Researcher: The target is Barstar (Barnase inhibitor) from Gimesia: MNQLIVSVDPSRMENPDLDMRYDLFDFLDELFPDMLQDGGYDYAGTQPLLLIFIEISKESPRLQLDSLLEAIQSYQRFGADFKNAIQVFIDSVDSDPVNSYPDS

The starting binder is a nanobody, numbered sequentially along its chain: EVQLVESGGGLVQPGGSLRLSCAASGFTSRRYVMAWFRQAPGKEREFVAESILASLSNYGASVVGRFTMSRDDSKNTVYLQMNSLRAEDTAVYYCAAAKFSTPPGIFDYWGQGTLVTVSS

The two are predicted to dock like this:
Amino acid sequence: MNQLIVSVDPSRMENPDLDMRYDLFDFLDELFPDMLQDGGYDYAGTQPLLLIFIEISKESPRLQLDSLLEAIQSYQRFGADFKNAIQVFIDSVDSDPVNSYPDS
Amino acid sequence: EVQLVESGGGLVQPGGSLRLSCAASGFTSRRYVMAWFRQAPGKEREFVAESILASLSNYGASVVGRFTMSRDDSKNTVYLQMNSLRAEDTAVYYCAAAKFSTPPGIFDYWGQGTLVTVSS
Repeated sequence: MNQLIVSVDPSRMENPDLDMRYDLFDFLDELFPDMLQDGGYDYAGTQPLLLIFIEISKESPRLQLDSLLEAIQSYQRFGADFKNAIQVFIDSVDSDPVNSYPDS
Repeated sequence: EVQLVESGGGLVQPGGSLRLSCAASGFTSRRYVMAWFRQAPGKEREFVAESILASLSNYGASVVGRFTMSRDDSKNTVYLQMNSLRAEDTAVYYCAAAKFSTPPGIFDYWGQGTLVTVSS
């Protein structure tokens, strides 16, 4: 099963609102009903970073990476701070996570 | 049972390079932070680098730009490439691991360390 990992660095936000742990999935679930599952969240590292996990059904071929990345970028609850504080990775069982946002 | 085994330490001249390895066993490393710490004689243990995901790493201020951490989850191994070495880099280097669920700044598993000496 593939998943997205959204890494949030709160130190890059002026007033980080960590309700995004819950709100981001809810936002995406409305846009892509029955295609995603809430993978939860963790804190990781020494700073730390917030990791948000969005699980993707292997049986949803119409769900494309570009559509998910556009939706995440359109998420406006936290404005420009959110876009500047995140990295998005595609995590597959067969490979290391691939950084897919920001564009390299 | 998690085990971490460091290797690659040794004597090197200032300005030289050295590559450390840490072989991990007893877990899959997809949801583990892997890290390097170091301790010089008479000093507190210092954070050197961490890898949260294969392409997501952070570095201590004293080593940023000189050290590069990399991670090969297929081999359960992390590496620390140390370039432009200085005398103050002399220390025992420890590999450490923490589950994502472990409180920030705490590491559950530690290796025995490998000595790096930078001396002319």

Modeller: All structures and outcomes here are model predictions, and none has been tested experimentally.

Researcher: In the binder's CDR3, P104 rests against target P48. Is binding predicted to be better or worse after P104I?

Modeller: Far worse, apparently. The mutant has no reliable pose. Proline's compact ring may suit P48, or its rigidity may shape the loop.

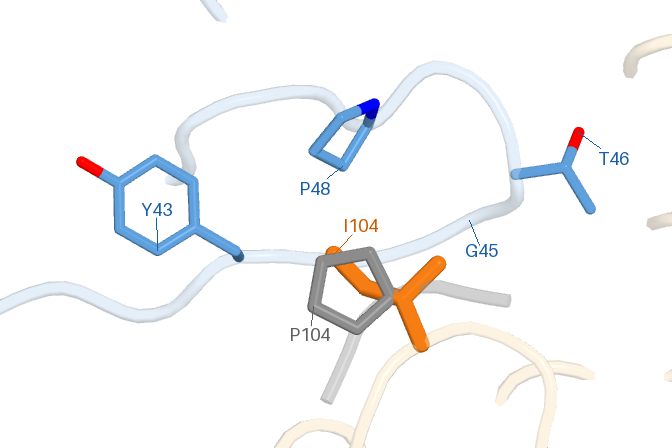
P104I near target Y43, T46 and P48, with the old side chain gray, the new one orange and target residues blue. Only one of the repeated predictions is pictured each time, with dashes for its possible hydrogen bonds; the text goes by what most predictions agree on, which may be fewer bonds.

Researcher: R30 in CDR1 forms a salt bridge with target D91 and hydrogen bonds to the backbone of S92, V93 and S95. Would R30T be expected to bind more weakly or more strongly?

Modeller: Probably neither; the prediction is roughly equal, so the starting design remains our reference. T30 makes no lasting contact. Arginine's bonds may barely repay the cost of shedding water and immobilizing a flexible side chain.

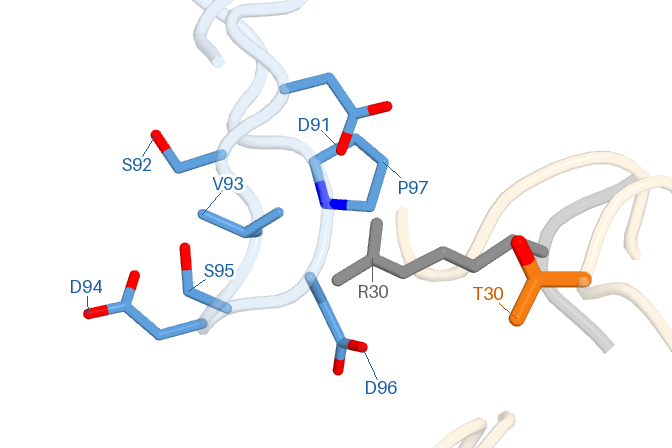
R30T beside the target stretch from D91 to P97.

Researcher: S55 in CDR2 only grazes target F89, P97 and N99. Does S55W make the modelled binder less sticky?

Modeller: Yes, far less sticky in the prediction, with no dependable pose. Light contact need not mean spare room, and tryptophan may simply be too large.

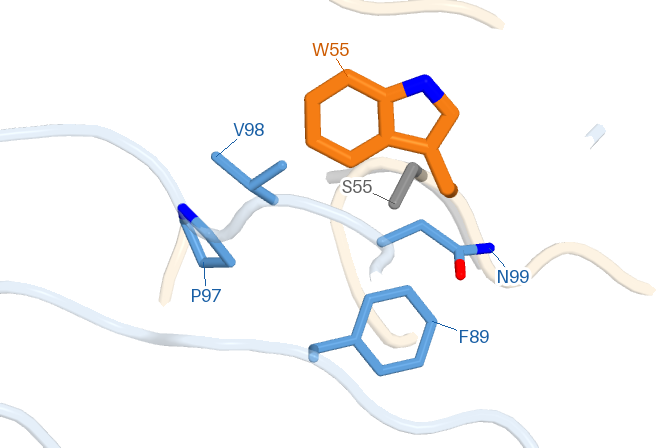
S55W with target F89, P97, V98 and N99.

Researcher: N58 in CDR2 brushes target Q47, while F100 in CDR3 lies against D42, A44, L51 and F53. Does N58R+F100Y improve predicted affinity?

Modeller: Yes, predicted affinity is better, and this becomes the reference. R58 hydrogen bonds to the target's Q47 backbone and lies along L49. Y100 keeps the same partners except F53. Binder S55 gains a hydrogen bond to the target's P97 backbone, while binder L56 leaves L49. Arginine's reach plausibly helps, but neither swap can be credited alone.

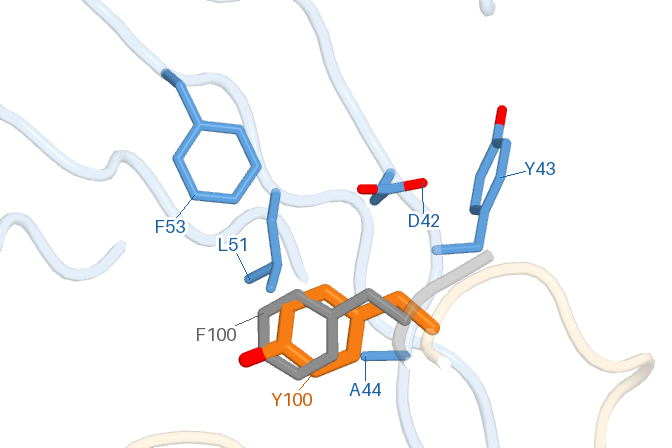
The F100Y swap with target D42, A44, L51 and F53.

Researcher: Binder Y100 now sits against target D42, A44 and L51. Would Y100W be expected to outcompete the reference?

Modeller: No, it is predicted to lose. W100 touches A44, L51 and F53 but leaves D42. Binder L56 regains target L49, while binder R31 loses its packing against target F53. The larger ring may crowd out that neighbor.

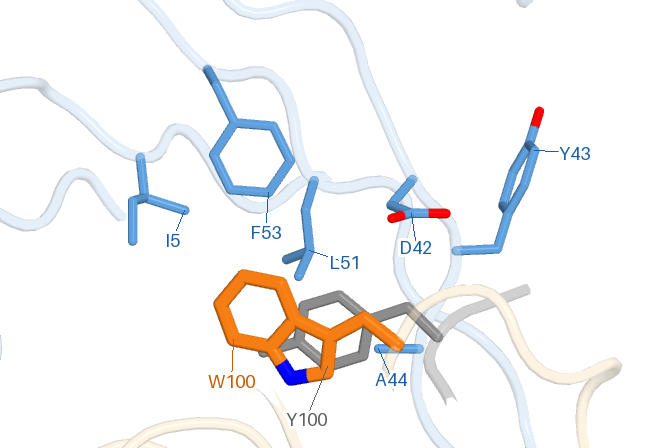
Y100W with target D42, A44, L51 and F53.

Researcher: Binder R58 bonds to the target's Q47 backbone and packs against L49. How should R58F rank in predicted binding?

Modeller: Far below the reference, without a convincing pose. Phenylalanine offers a greasy surface but cannot donate that hydrogen bond, and its rigid ring may fit poorly where a flexible chain lay.

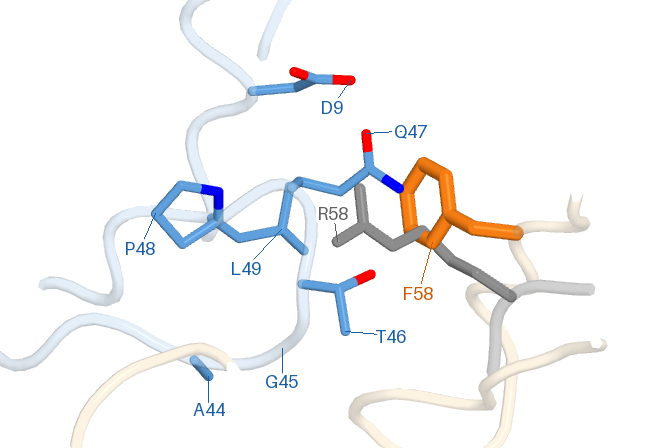
R58F near target Q47, P48 and L49.

Researcher: R31 in CDR1 makes a salt bridge with target D42 and leans on F53. Is predicted binding better or worse after R31L?

Modeller: Far worse, and no trustworthy pose emerges. Leucine cannot pair with D42, so this arginine's charge and reach seem to matter more than those of R30.

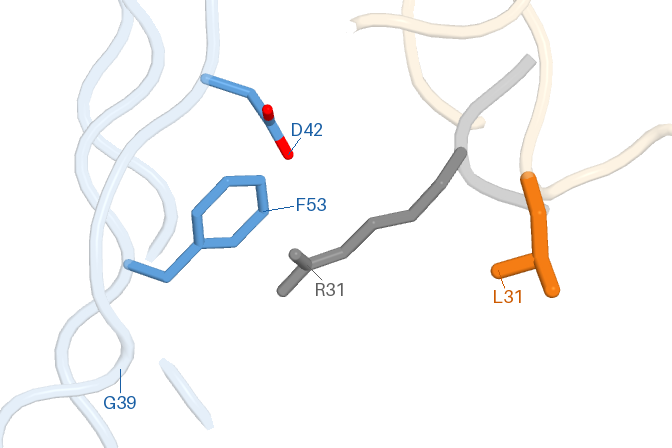
R31L laid onto the earlier design's pose, with target G39, D42 and F53.

Researcher: E50 in CDR2 packs against target G45 and T46, hydrogen bonding to both the backbone and side chain of T46. Would E50S bind more weakly or more strongly in the model?

Modeller: Much more weakly, most likely; the model cannot place it with confidence. Serine is probably too short to grip that target loop as glutamate does.

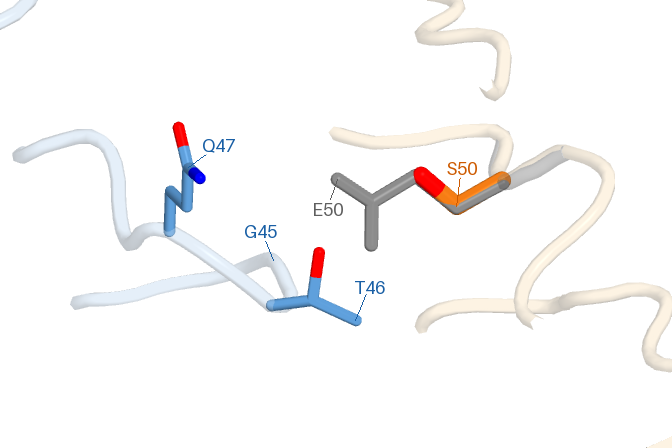
E50S laid onto the earlier design's pose, with target G45, T46 and Q47.

Researcher: Binder S55 now rests on target F89 and bonds to the P97 backbone. Does S55I reduce predicted stickiness?

Modeller: Yes, the prediction is far less sticky, with no settled pose. Isoleucine might suit F89 chemically, but it lacks the hydroxyl and, like tryptophan, adds bulk.

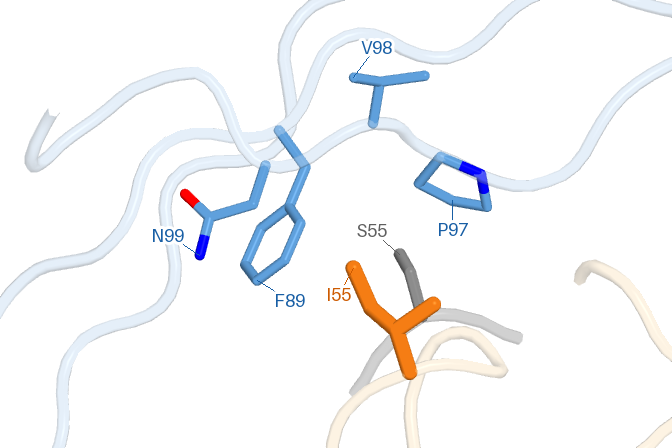
S55I with target F89, P97, V98 and N99.

Researcher: L53 in CDR2 contacts target I5 and F89. Does L53F give better predicted affinity than the reference?

Modeller: Yes, better predicted affinity, making it the new reference. Binder F53 keeps I5 and F89 and also reaches P97, although binder I52 loses target G45 and L49. A broad aromatic face probably covers this hydrophobic patch more fully.

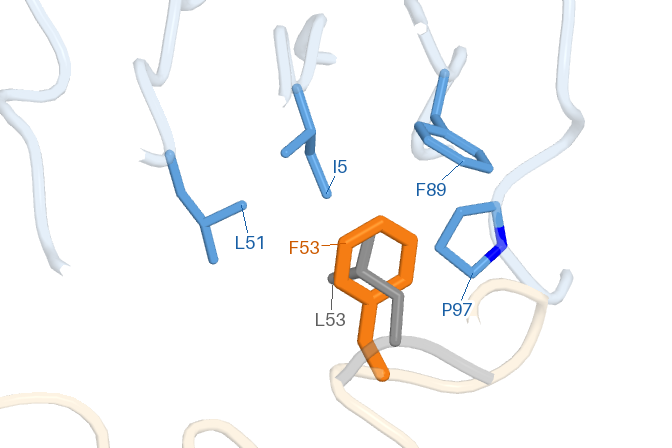
L53F with target I5, L51, F89 and P97.

Researcher: Binder S55 still touches target F89 and bonds to the P97 backbone. Would S55G be expected to outcompete the reference?

Modeller: Plausibly not; they look evenly matched in the prediction, and serine stays. Glycine loses the hydrogen bond and only skims F89. That suggests smallness matters more here than the hydroxyl.

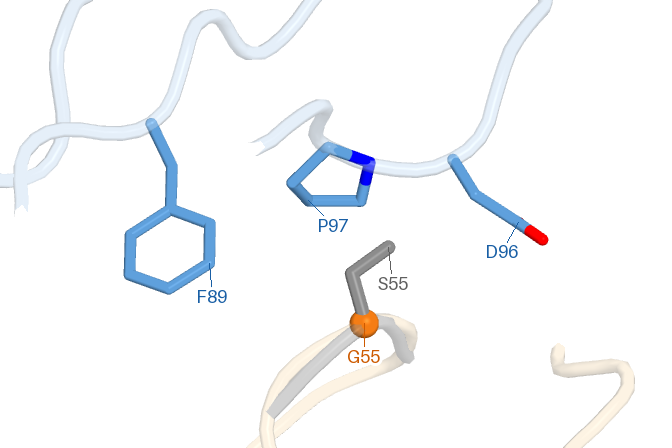
S55G with target F89, D96 and P97.

Researcher: Binder F53 covers target I5, F89 and P97, with S55 alongside on F89 and the P97 backbone. Where should F53Y+S55V rank in predicted binding?

Modeller: Far below the reference, lacking a credible pose. Valine fits the pattern of trouble with larger residues at 55. Tyrosine's hydroxyl might also suit the greasy patch poorly, but their effects cannot be separated.

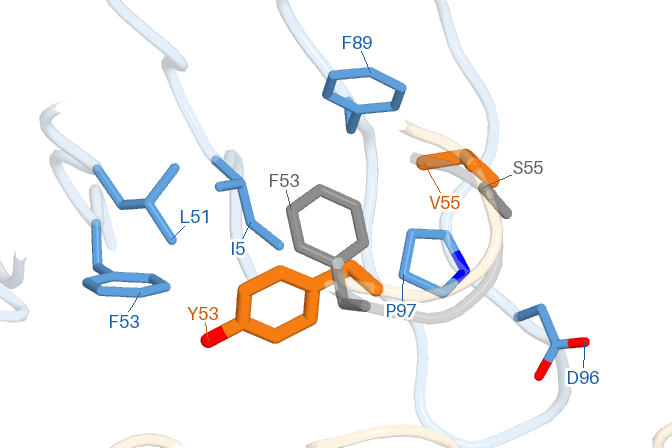
F53Y+S55V near target I5, F89 and P97.

Researcher: Binder Y100 lies on target D42, A44 and L51. Is binding predicted to be better or worse after Y100R?

Modeller: Far worse, apparently. R100 hardly reaches D42 and loses the other packing. Binder R30 gains a salt bridge with target D96, and binder I52 recovers G45 and L49, without making up the loss. Despite the nearby acid, this site seems to favor a ring over a charge.

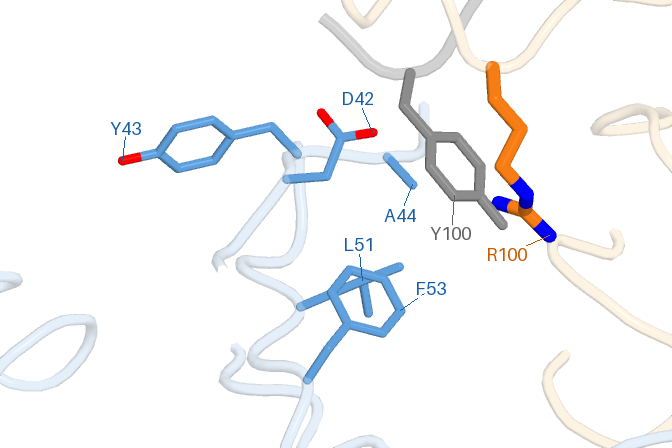
Y100R with target D42, A44, L51 and F53.

Researcher: Take binder S55 again, against target F89 and the P97 backbone. Would S55R be expected to bind more weakly or more strongly?

Modeller: Much more weakly, most likely, and its pose is unresolved. Arginine can donate hydrogen bonds, but again size seems the obstacle.

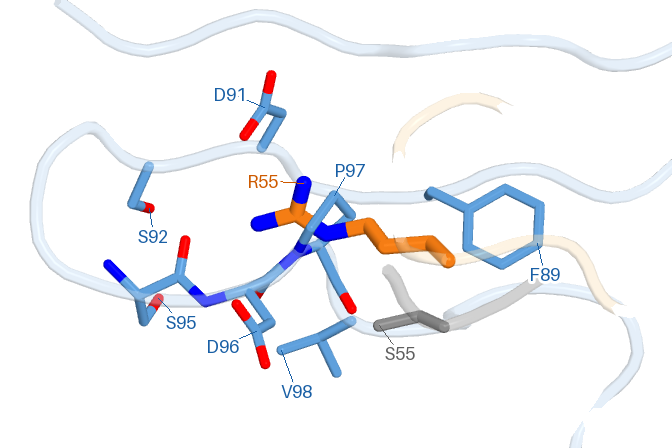
S55R laid onto the earlier design's pose, near target F89, D91, D96 and P97.

Researcher: A54 in CDR2 sits against target D96. Does A54Y make the modelled binder less sticky?

Modeller: Yes, it is predicted to be far less sticky, with no firm placement. This part of CDR2 probably lies too close to the target to accommodate a ring.

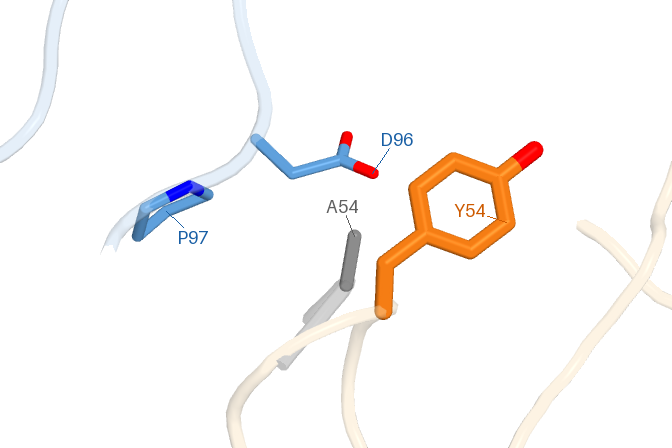
A54Y with target D96 and P97.

Researcher: P103 in CDR3 has no persistent contact with the target. Does P103E improve predicted affinity?

Modeller: Yes, predicted affinity improves, and this becomes the reference. E103 makes no lasting contact either, but its neighbors gain some. Binder Y100 reaches target F53, S101 forms a backbone-to-backbone hydrogen bond with target Y43, and T102 packs against target Y41. Removing proline may free the loop to settle along that strand.

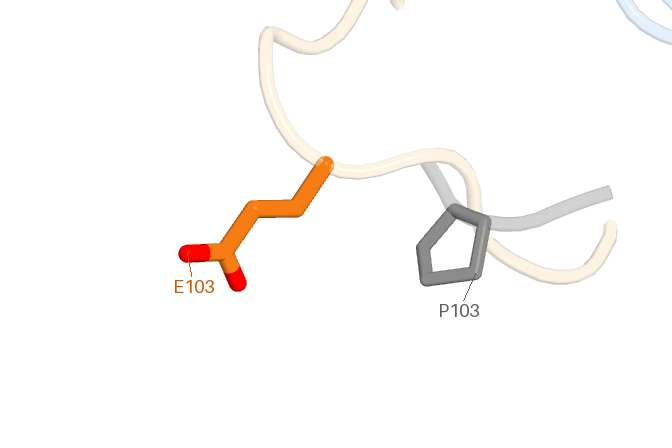
P103E with the old binder laid onto the new pose, and no target residue close enough to be drawn.

Researcher: Binder E50 holds target G45 and T46, and binder S101 pairs with the Y43 backbone. Would E50D+S101T be expected to outcompete the reference?

Modeller: No, it is predicted to lose. D50 keeps only the bond to the T46 backbone, and T101 loses Y43, just grazing D42. Binder T102 loses target Y41 and D42, while L56 regains L49. A shorter acid and a disturbed strand pairing could each contribute.

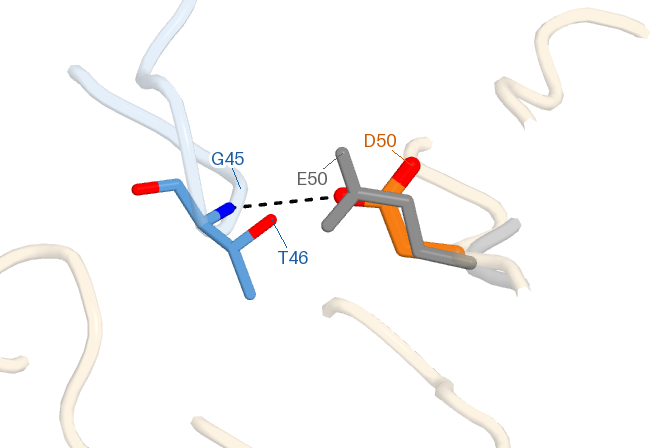
The E50D swap with target G45 and T46.

Researcher: Binder T102 packs against target Y41 and hydrogen bonds through its own backbone to D42. How should T102R rank in predicted binding?

Modeller: Level with the reference, so threonine stays. R102 keeps both contacts and adds a salt bridge with D42 and a hydrogen bond to the Y41 backbone. The extra contacts do not explain the tie, though the cost of shedding water might offset them.

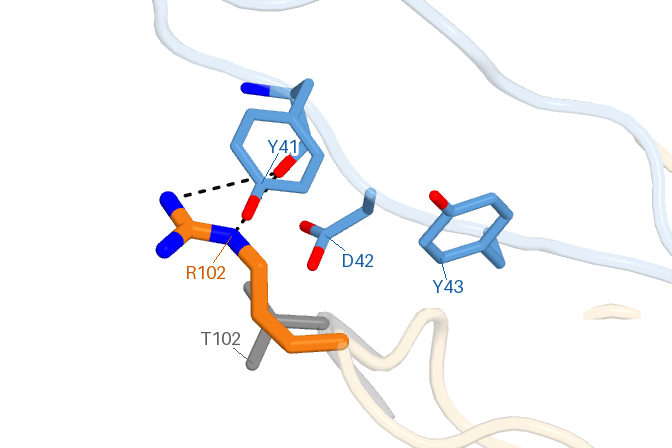
T102R with target Y41, D42 and Y43.

Researcher: Binder R31 still pairs with target D42 and leans on F53. Is predicted binding better or worse after R31D?

Modeller: Worse, apparently. D31 has no stable contact, and binder V33, I52 and Y100 lose target G45, L51 and F53 respectively. Binder L56 gains L49 and R58 a salt bridge with D9, but binder D73 approaches the like-charged D96. Losing the D42 pairing probably hurts, as with leucine, though the contacts do not explain why aspartate fares less badly.

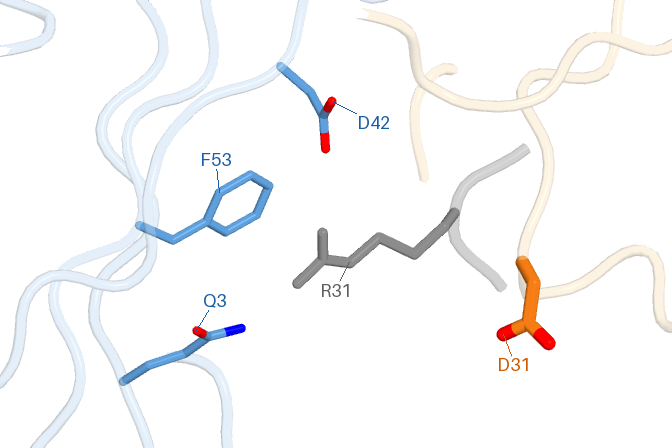
R31D with target Q3, D42 and F53.

Researcher: Which design comes out best overall?

Modeller: The one carrying L53F+N58R+F100Y+P103E. It is predicted to bind far better than the start, with moderate confidence in its interface: EVQLVESGGGLVQPGGSLRLSCAASGFTSRRYVMAWFRQAPGKEREFVAESIFASLSRYGASVVGRFTMSRDDSKNTVYLQMNSLRAEDTAVYYCAAAKYSTEPGIFDYWGQGTLVTVSS

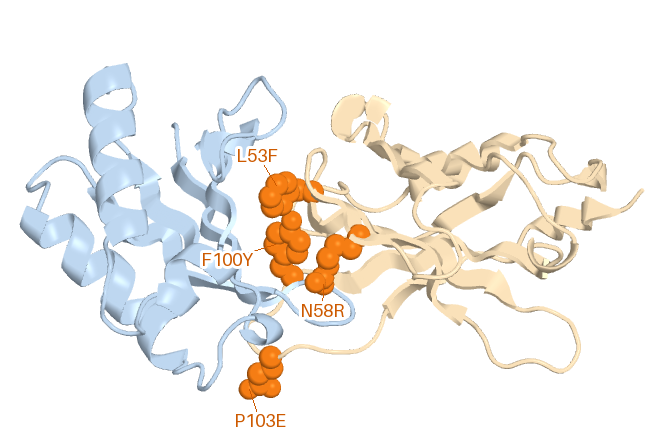
The final complex, target pale blue and binder pale orange, with side chains that differ from the start as orange spheres.

Researcher: What does this target want from a binder?

Modeller: The predictions favor aromatic rings on its hydrophobic strand surfaces: phenylalanine at binder position 53 over target I5, F89 and P97, and tyrosine at 100 over A44, L51 and F53, where tryptophan and especially arginine do worse.

They also favor long polar side chains at particular spots: binder R31 for target D42, E50 for T46, and R58 for the Q47 backbone and L49. In CDR3, they favor keeping P104 against target P48, while glutamate in place of proline at 103 seems to let S101 and T102 settle along target Y41 to Y43.

The things to avoid are bulk at binder 54, anything larger than serine at 55, and losing the reach and charge at 31, 50 or 58. Salt bridges alone are a poor guide, since removing the one at binder 30 or adding one at 102 leaves predicted binding about the same.